# Side-chain substitutions at the interface of a nanobody with the TcpB TIR domain

Target, the TIR domain of the probable 2' cyclic ADP-D-ribose synthase TcpB from Brucella melitensis biotype 1: EEYDFFISHASEDKEAFVQDLVAALRDLGAKIFYDAYTLKVGDSLRRKIDQGLANSKFGIVVLSEHFFSKQWPARELDGLTAMEIGGQTRILPIWHKVSYDEVRRFSPSLADKVALNTSLKSVEEIAKELHSLI

Starting binder, a 121-residue nanobody (VHH): QVQLVETGGGLVQPGGSLRLSCTASGFTSSLSFMHWVRQAPGKGLEWLSGINLGNGHTFYADSVKGRFTISRDNAKNTLYLQMNSLQPDDTAVYFCAKTLGLDLRSPMAYWGQGTQVTVSS

Predicted complex (target, then binder):
Amino acid sequence: EEYDFFISHASEDKEAFVQDLVAALRDLGAKIFYDAYTLKVGDSLRRKIDQGLANSKFGIVVLSEHFFSKQWPARELDGLTAMEIGGQTRILPIWHKVSYDEVRRFSPSLADKVALNTSLKSVEEIAKELHSLI
Amino acid sequence: QVQLVETGGGLVQPGGSLRLSCTASGFTSSLSFMHWVRQAPGKGLEWLSGINLGNGHTFYADSVKGRFTISRDNAKNTLYLQMNSLQPDDTAVYFCAKTLGLDLRSPMAYWGQGTQVTVSS
């Protein structure tokens, strides 16, 4: 793949978090693609993720209040846990300023998926964890 | 690889308390679940509790809910199980286990050797 990670995110999270994560990952030597993966109301989450994985080893999905404000159908959110075809997951959720109860309200299966959480780890620690996968 | 070592088992009176520890060494990732599982004499494995290392959320079997508490020390790579109100039926070998990496559907890939807990007068 041409990239190590793509980062799917709401535009509201770009300056607050995503740019810092991209900088930290690039400082570790990772190849990151994130500009084209700003999520908008009306997008197909499945299609955006499939497009990103065509050229990236892993896809990062930033779960925040802004992500959920795009009002994804439950089917799209539940599909994030189903994108482990072949017994391997390539989708890596990061919880940003959301609680377990908030995520669970939108998708119980997503709330129980393996994820990183910005309330438990710094941007640098998250980048280090992600870099260890490549 | 990942190695898990349980400690803290022993003999305790009914109604007593005990804290088990599970120290992980080797390459470890927060994109995983860790669990406590026990095996009573002559019985199969019984899942007790789990924690999502990445987001900190905890899960409990009904049989131990309210009596057992799973926790972790972020700095020491150590998982704990605080066991209160122990009864003879809690007598078992207690194991900690860790899932492999990013795959929530993978079986528990890494297991400790187990630590014996005996609840007896």
């Amino acid at each position: 793949e041409e990239y190590d990670f793509f980062i799917s995110h709401a535009s509201e999270d770009k300056e607050a978090f995503v740019q810092d994560l991209v900088a930290a990952l690039r400082d570790l030597g990772a190849k990151i693609f994130y500009d084209a993966y700003t999520l908008k109301v009306g997008d197909s989450l499945r299609r955006k993720i499939d497009q990103g994985l065509a050229n990236s080893k892993f896809g990062i999905v930033v779960l925040s209040e802004h992500f959920f404000s795009k009002q994804w159908p439950a089917r799209e959110l539940d599909g994030l846990t189903a994108m482990e075809i072949g017994g391997q997951t390539r989708i890596l959720p990061i919880w940003h300023k959301v609680s377990y109860d908030e995520v669970r309200r939108f998708s119980p299966s997503l709330a129980d998926k393996v994820a990183l959480n910005t309330s438990l780890k710094s941007v640098e620690e998250i980048a280090k964890e992600l870099h260890s996968l490549i | 690889q990942v190695q898990l070592v349980e400690t803290g088992g022993g003999l305790v009176q009914p109604g007593g308390s005990l804290r088990l520890s599970c120290t992980a060494s080797g390459f470890t990732s927060s994109l995983s679940f860790m669990h406590w599982v026990r095996q009573a004499p002559g019985k199969g494995l019984e899942w007790l509790s789990g924690i999502n290392l990445g987001n900190g959320h905890t899960f409990y079997a009904d049989s131990v809910k309210g009596r057992f508490t799973i926790s972790r020390d972020n700095a020491k790579n150590t998982l704990y199980l605080q066991m209160n109100s122990l009864q003879p039926d809690d007598t078992a070998v207690y194991f900690c286990a860790k899932t492999l990496g990013l795959d929530l559907r993978s079986p528990m890939a890494y297991w400790g050797q187990g630590t014996q807990v005996t609840v007896s007068s």

The site combines hydrophobic target residues, including Val114, Leu116 and Leu133, with charged ones such as Glu84, Asp112, Lys121 and Glu129. At the start, binder CDR1 lies against these hydrophobic residues and hydrogen-bonds to target Lys121 and Glu129. CDR2 meets target Trp95, Tyr100 and Lys113, while CDR3 lies near target Glu84 and Thr89. Numbering is sequential along each chain and follows no antibody scheme.

All structures and binding outcomes described here are computed rather than measured. Each candidate is compared with the parent sequence, meaning the best design up to that point.

## 1. F27Y

Binder Phe27, in CDR1, rests against target Ser132. For the F27Y variant, binding is predicted to be essentially no different, and the parent sequence is kept. The tyrosine preserves the contact and adds a hydrogen bond to the same serine, which may only repay the cost of displacing water.

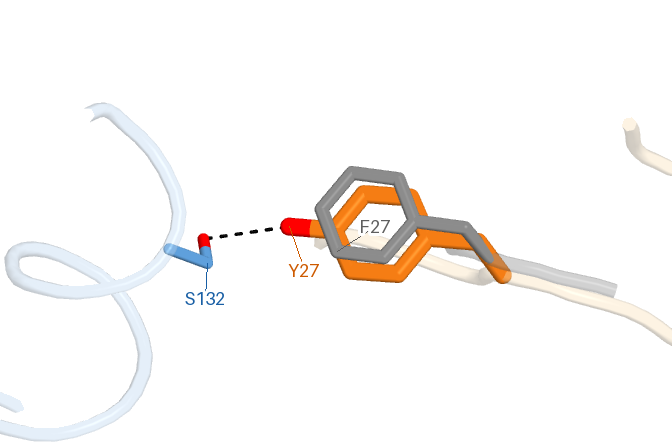
F27Y beside target Ser132, with the old side chain in gray, the new one in orange and the target in blue. Here and below, any dashes link polar atoms that lie close in one sampled model; the discussion ignores those that don't recur across predictions.

## 2. N55F and H57Y

In binder CDR2, Asn55 lies against target Trp95, and His57 against target Tyr100. N55F and H57Y are modeled together and appear to impair binding, so neither is retained. The new side chains cannot be placed reliably, which leaves the loss unexplained and attributable to neither mutation alone.

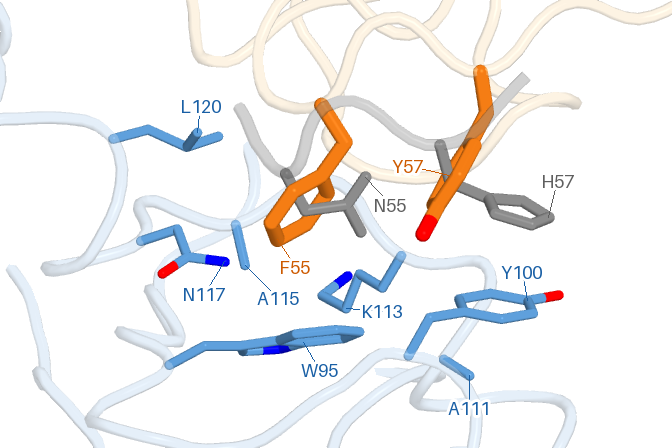
N55F and H57Y, with target residues including Trp95, Tyr100 and Asn117.

## 3. L31I

Binder Leu31, in CDR1, sits on target Val114, Leu116 and Leu133. With L31I, the binder is expected to bind about as tightly, and the parent sequence stands. Isoleucine keeps these partners and also reaches target Glu129, while some contacts in CDR2 and CDR3 rearrange. The hydrophobic patch seems to accept either branching pattern.

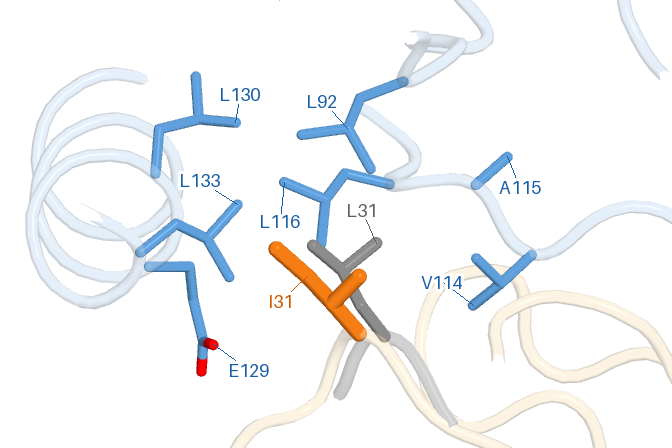
L31I among target residues including Val114, Leu116, Glu129 and Leu133.

## 4. L102F

Binder Leu102, in CDR3, contacts target Thr89. Predicted binding strength for the L102F variant is far higher than for the parent sequence, and the mutation is carried forward.

Phe102 lies against target Gln88, Thr89 and Val114, and its backbone hydrogen-bonds to that of Val114. Nearby, binder Leu104 gains a backbone bond with target Asp112, and binder Arg105 forms a salt bridge with the same aspartate. Binder Phe27 and Phe59 lose contacts. The gain may reflect better seating of CDR3 as a whole, and need not come from the ring's own packing.

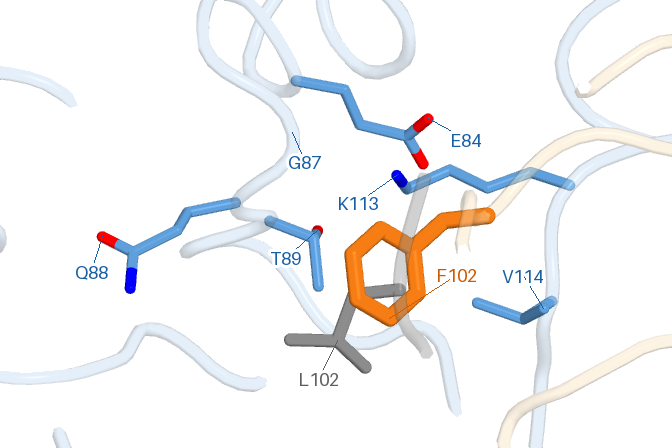
L102F, with the old binder laid onto the new pose, near target Gln88, Thr89 and Val114.

## 5. G54L

Binder Gly54, in CDR2, shares a backbone hydrogen bond with target Asn117. When the binder is altered by G54L, its modeled grip stays much as it was, and the mutation is not adopted. The pose shifts, and leucine only grazes target Val114, Ala115 and Leu116. Binder Ser30 and Asn52 lose hydrogen bonds, while binder His57 and Phe59 gain contacts with target Asp112. These changes may roughly cancel.

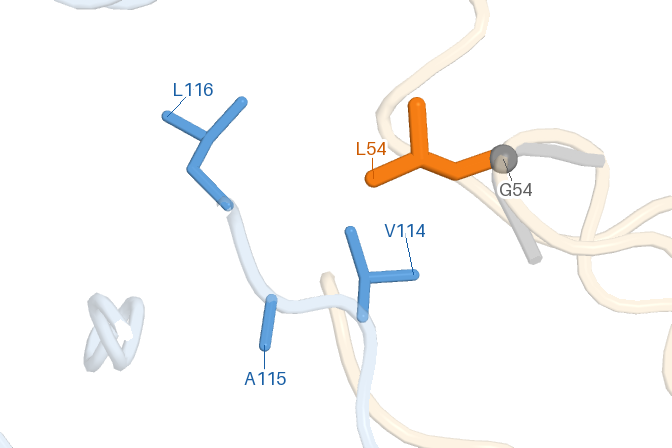
G54L, with the old binder laid onto the new pose, beside target Val114, Ala115 and Leu116.

## 6. H57M

Binder His57 leans on target Tyr100. For the H57M variant, the interface is predicted to be much weaker, so histidine stays. Methionine still touches the tyrosine, and binder Arg72 now approaches the like-charged target Lys121. A flat ring may suit this aromatic neighbor better than a flexible chain, but the contacts do not fully explain so large a loss.

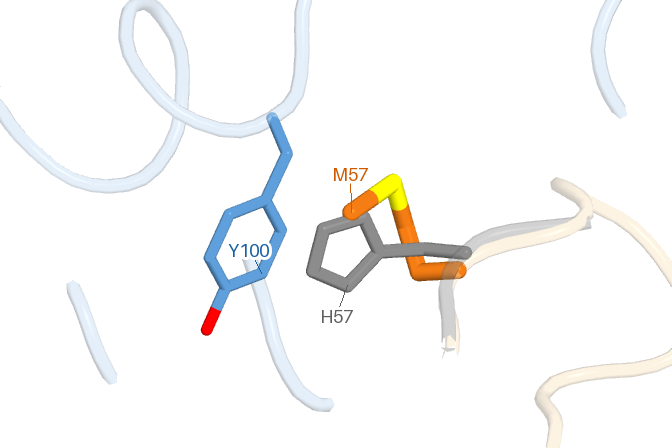
H57M beside target Tyr100.

## 7. D103K

Binder Asp103, in CDR3, makes only glancing contact with target Ser109, Asp112 and Lys113. The modeled mutation, D103K, probably impairs binding and is set aside. Lysine lies against target Thr81 and Glu84 and hydrogen-bonds to the Thr81 backbone. However, the salt bridge from binder Arg105 to target Asp112 disappears, which may outweigh the new contacts.

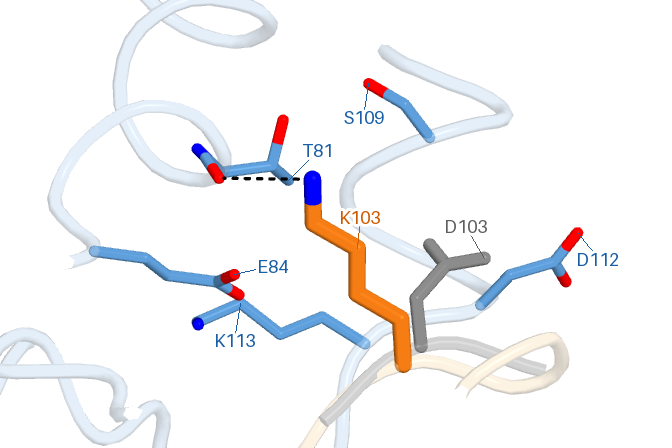
D103K with target Thr81, Glu84, Ser109, Asp112 and Lys113.

## 8. D103S

The same loosely engaged binder Asp103, close to target Asp112, is changed to serine. With D103S, the binder is expected to bind more tightly, and this candidate becomes the parent sequence. Serine scarcely touches target Asp112, and no contacts appear elsewhere. A plausible reason is that it removes a negative charge from an acidic neighborhood while, unlike lysine, sparing the binder's Arg105 salt bridge.

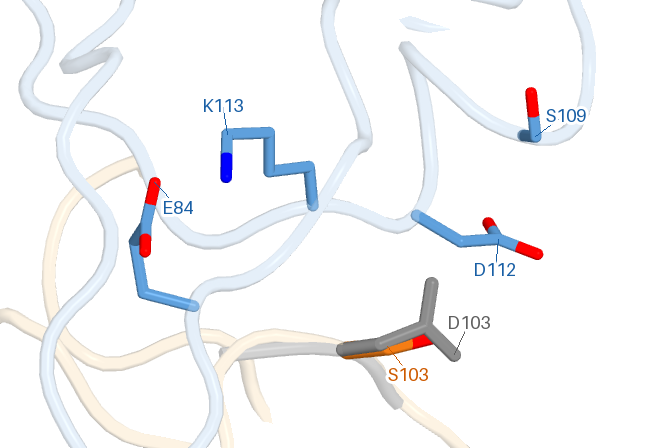
D103S with target Glu84, Ser109, Asp112 and Lys113.

## 9. S29A

Binder Ser29, in CDR1, now only brushes target Glu129. Computed binding strength for the S29A variant is lower than for the parent sequence, which is retained. Alanine makes marginal contact with target Glu129 and Leu133. Binder Leu31 trades target Leu133 for Leu92, and binder Gly54 loses its backbone bond to target Asn117. The serine may therefore help position other residues.

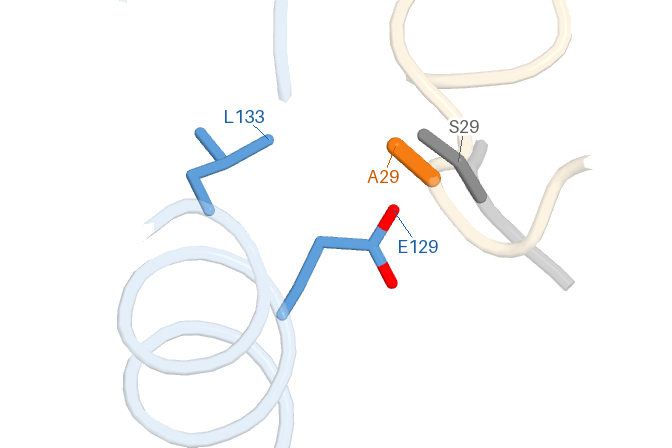
S29A near target Glu129 and Leu133.

## 10. F102G

Binder Phe102 contacts target Gln88, Thr89 and Val114 and pairs with the Val114 backbone. The binder is altered by F102G, and its predicted grip is about unchanged, so phenylalanine remains. Glycine gives up the side-chain packing but keeps the backbone hydrogen bond. This suggests that, in this parent sequence, main-chain pairing matters more than the ring.

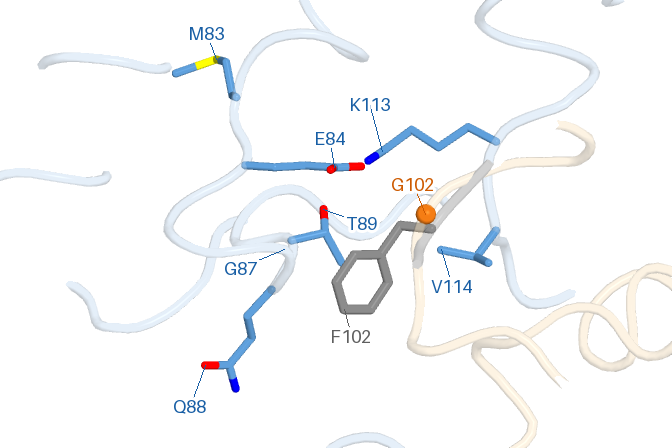
F102G with target residues including Gln88, Thr89 and Val114.

## 11. F33Y

Binder Phe33, in CDR1, lies across target Asp112, Lys113 and Val114. For the F33Y variant, binding is predicted to be far worse, and the mutation is dropped.

Tyrosine hydrogen-bonds to the target Asp112 backbone but keeps its packing only with Val114. Although other hydrogen bonds form, binder Asn52 and Gly54 lose theirs to the target backbone, and binder Leu31 leaves target Leu133. Accommodating the hydroxyl seems to disturb a closely fitted region.

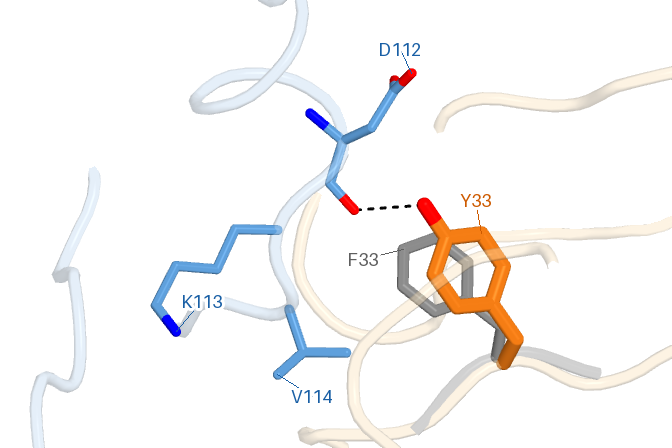
F33Y with target Asp112, Lys113 and Val114.

## 12. S29Y

Binder Ser29 sits just within reach of target Glu129. S29Y is modeled here and appears to impair binding greatly, so serine is kept. The tyrosine finds no stable partner. Binder Thr28 engages the target instead, while binder Ser30 loses its backbone bond to target Glu129 and binder Leu31 comes away from target Val114 and Ala115. The bulky ring may shift CDR1 out of register.

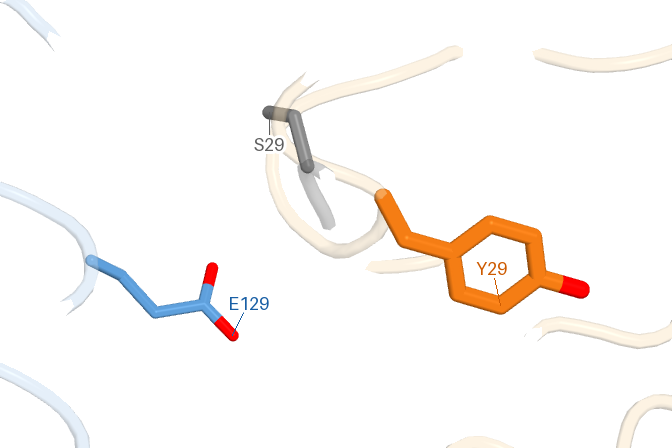
S29Y near target Glu129.

## 13. N52M and F102Y

Binder Asn52, in CDR2, hydrogen-bonds to the backbone of target Lys113, and binder Phe102 touches target Gln88, Thr89 and Val114. With N52M and F102Y, the binder is expected to bind more tightly, and both mutations enter the parent sequence.

Methionine exchanges the hydrogen bond for nonpolar contact with target Val114 and Ala115. Tyrosine retains target Thr89 and Val114, including the backbone bond. Added hydrophobic burial is a plausible cause, although this candidate alone cannot separate the two mutations.

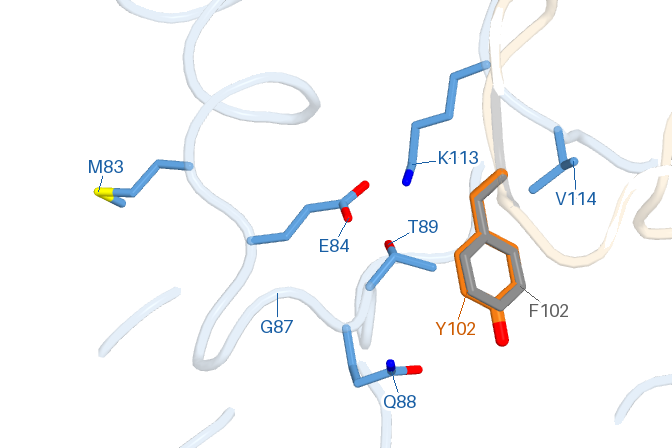
F102Y with target residues including Gln88, Thr89 and Val114.

## 14. M52N and L104P

Binder Met52 covers target Val114 and Ala115, while binder Leu104, in CDR3, touches target Asp112 and pairs with its backbone. Predicted binding strength for the variant with M52N and L104P is far lower than for the parent sequence, and both are discarded.

Neither new residue makes more than slight contact, and binder Phe33 and Phe59 lose packing. Proline lacks an amide hydrogen and restricts the main chain, which could explain the missing backbone bond, but its effect is not isolated here.

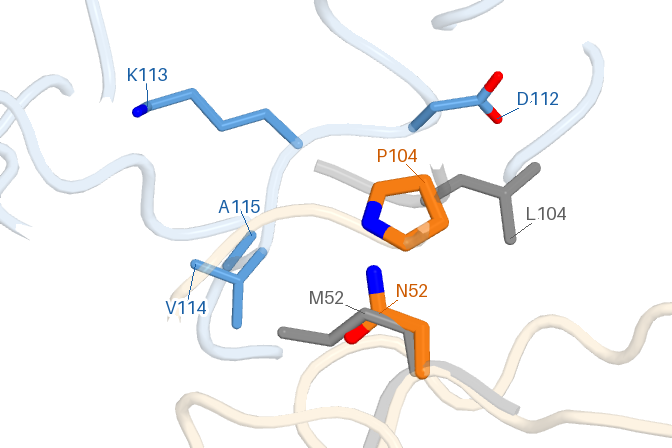
M52N and L104P with target Asp112, Lys113, Val114 and Ala115.

## 15. S29R and S32V

In binder CDR1, Ser29 grazes target Glu129 and Ser32 grazes target Val114. The binder is altered by S29R and S32V, which leave its modeled grip about the same and are not retained. Arginine hydrogen-bonds to target Ser132 and rests on Leu133, while valine stays peripheral. Binder Ser30 loses target Lys121 and binder Leu31 loses target Leu133, so gains and losses may balance.

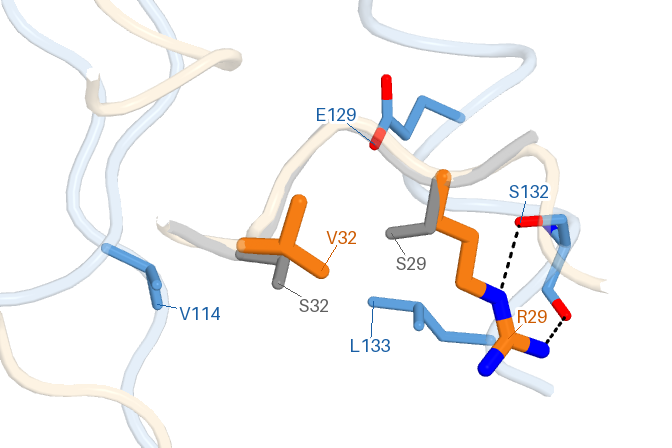
S29R and S32V with target Val114, Glu129, Ser132 and Leu133.

## 16. Y102G

Binder Tyr102 lies against target Thr89 and Val114 and bonds to the Val114 backbone. For the Y102G variant, the interface is predicted to be weaker, and tyrosine stays.

Glycine keeps that bond and adds one to target Glu84, but the ring's packing is gone and binder Met52 slips off target Ala115. Since glycine is tolerated in candidate 10, either tyrosine contributes more than phenylalanine or the ring may matter more when binder Met52 is present.

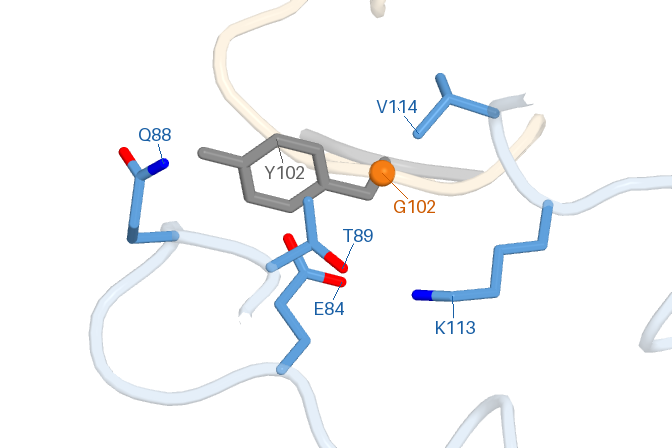
Y102G with target residues including Glu84, Thr89 and Val114.

## 17. M52N

Binder Met52 rests on target Val114 and Ala115. M52N, modeled alone, appears to impair binding, so methionine is kept. Asparagine recovers its bond to the target Lys113 backbone but forfeits the nonpolar contacts, and binder Ser30, Gly54 and Asn55 also lose interactions. This supports a contribution from methionine in candidate 13 and suggests that proline adds a cost of its own in candidate 14.

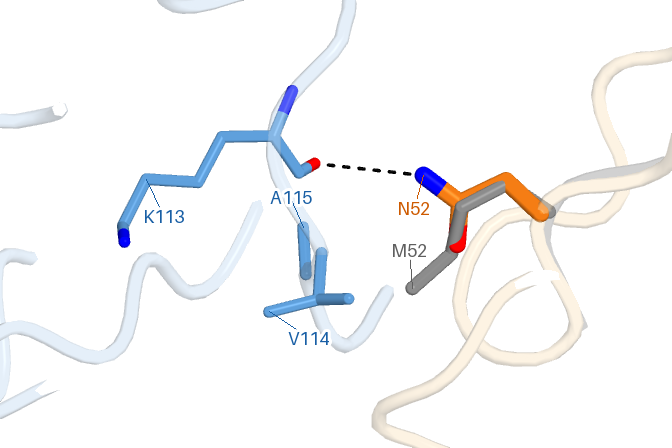
M52N with target Lys113, Val114 and Ala115.

## The best design and what the predictions favor

The best design overall is candidate 13: QVQLVETGGGLVQPGGSLRLSCTASGFTSSLSFMHWVRQAPGKGLEWLSGIMLGNGHTFYADSVKGRFTISRDNAKNTLYLQMNSLQPDDTAVYFCAKTLGYSLRSPMAYWGQGTQVTVSS

It differs from the start by N52M, L102Y and D103S and is predicted to bind far better, with moderate confidence in the modeled interface.

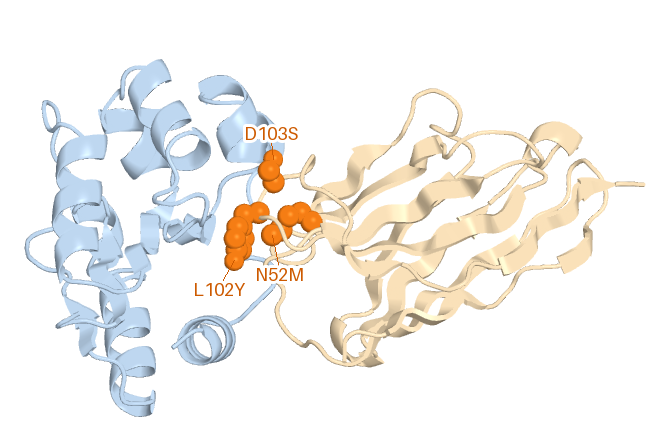
The whole final complex, with the target in pale blue, the binder in pale orange and the side chains that differ from the start as orange spheres.

The predictions favor a binder that pairs with the target backbone from Asp112 to Asn117 and covers the hydrophobic surface around Val114. Binder positions 54, 55, 102 and 104 supply the pairing. The cover comes from leucine or isoleucine at 31, phenylalanine at 33, methionine at 52 and tyrosine at 102. Around this core, binder Ser30 bonds to target Lys121 and Glu129, binder His57 and Phe59 meet target Tyr100, and binder Arg105 bridges to target Asp112. Small, neutral serine suits binder positions 29 and 103.

The predictions disfavor alanine or tyrosine at binder position 29, tyrosine at 33, methionine at 57, the combination of Phe55 and Tyr57, and aspartate or probably lysine at 103. Proline at 104 is also likely to be unfavorable. Extra hydrogen bonds bring no predicted benefit where they displace existing packing or backbone pairing.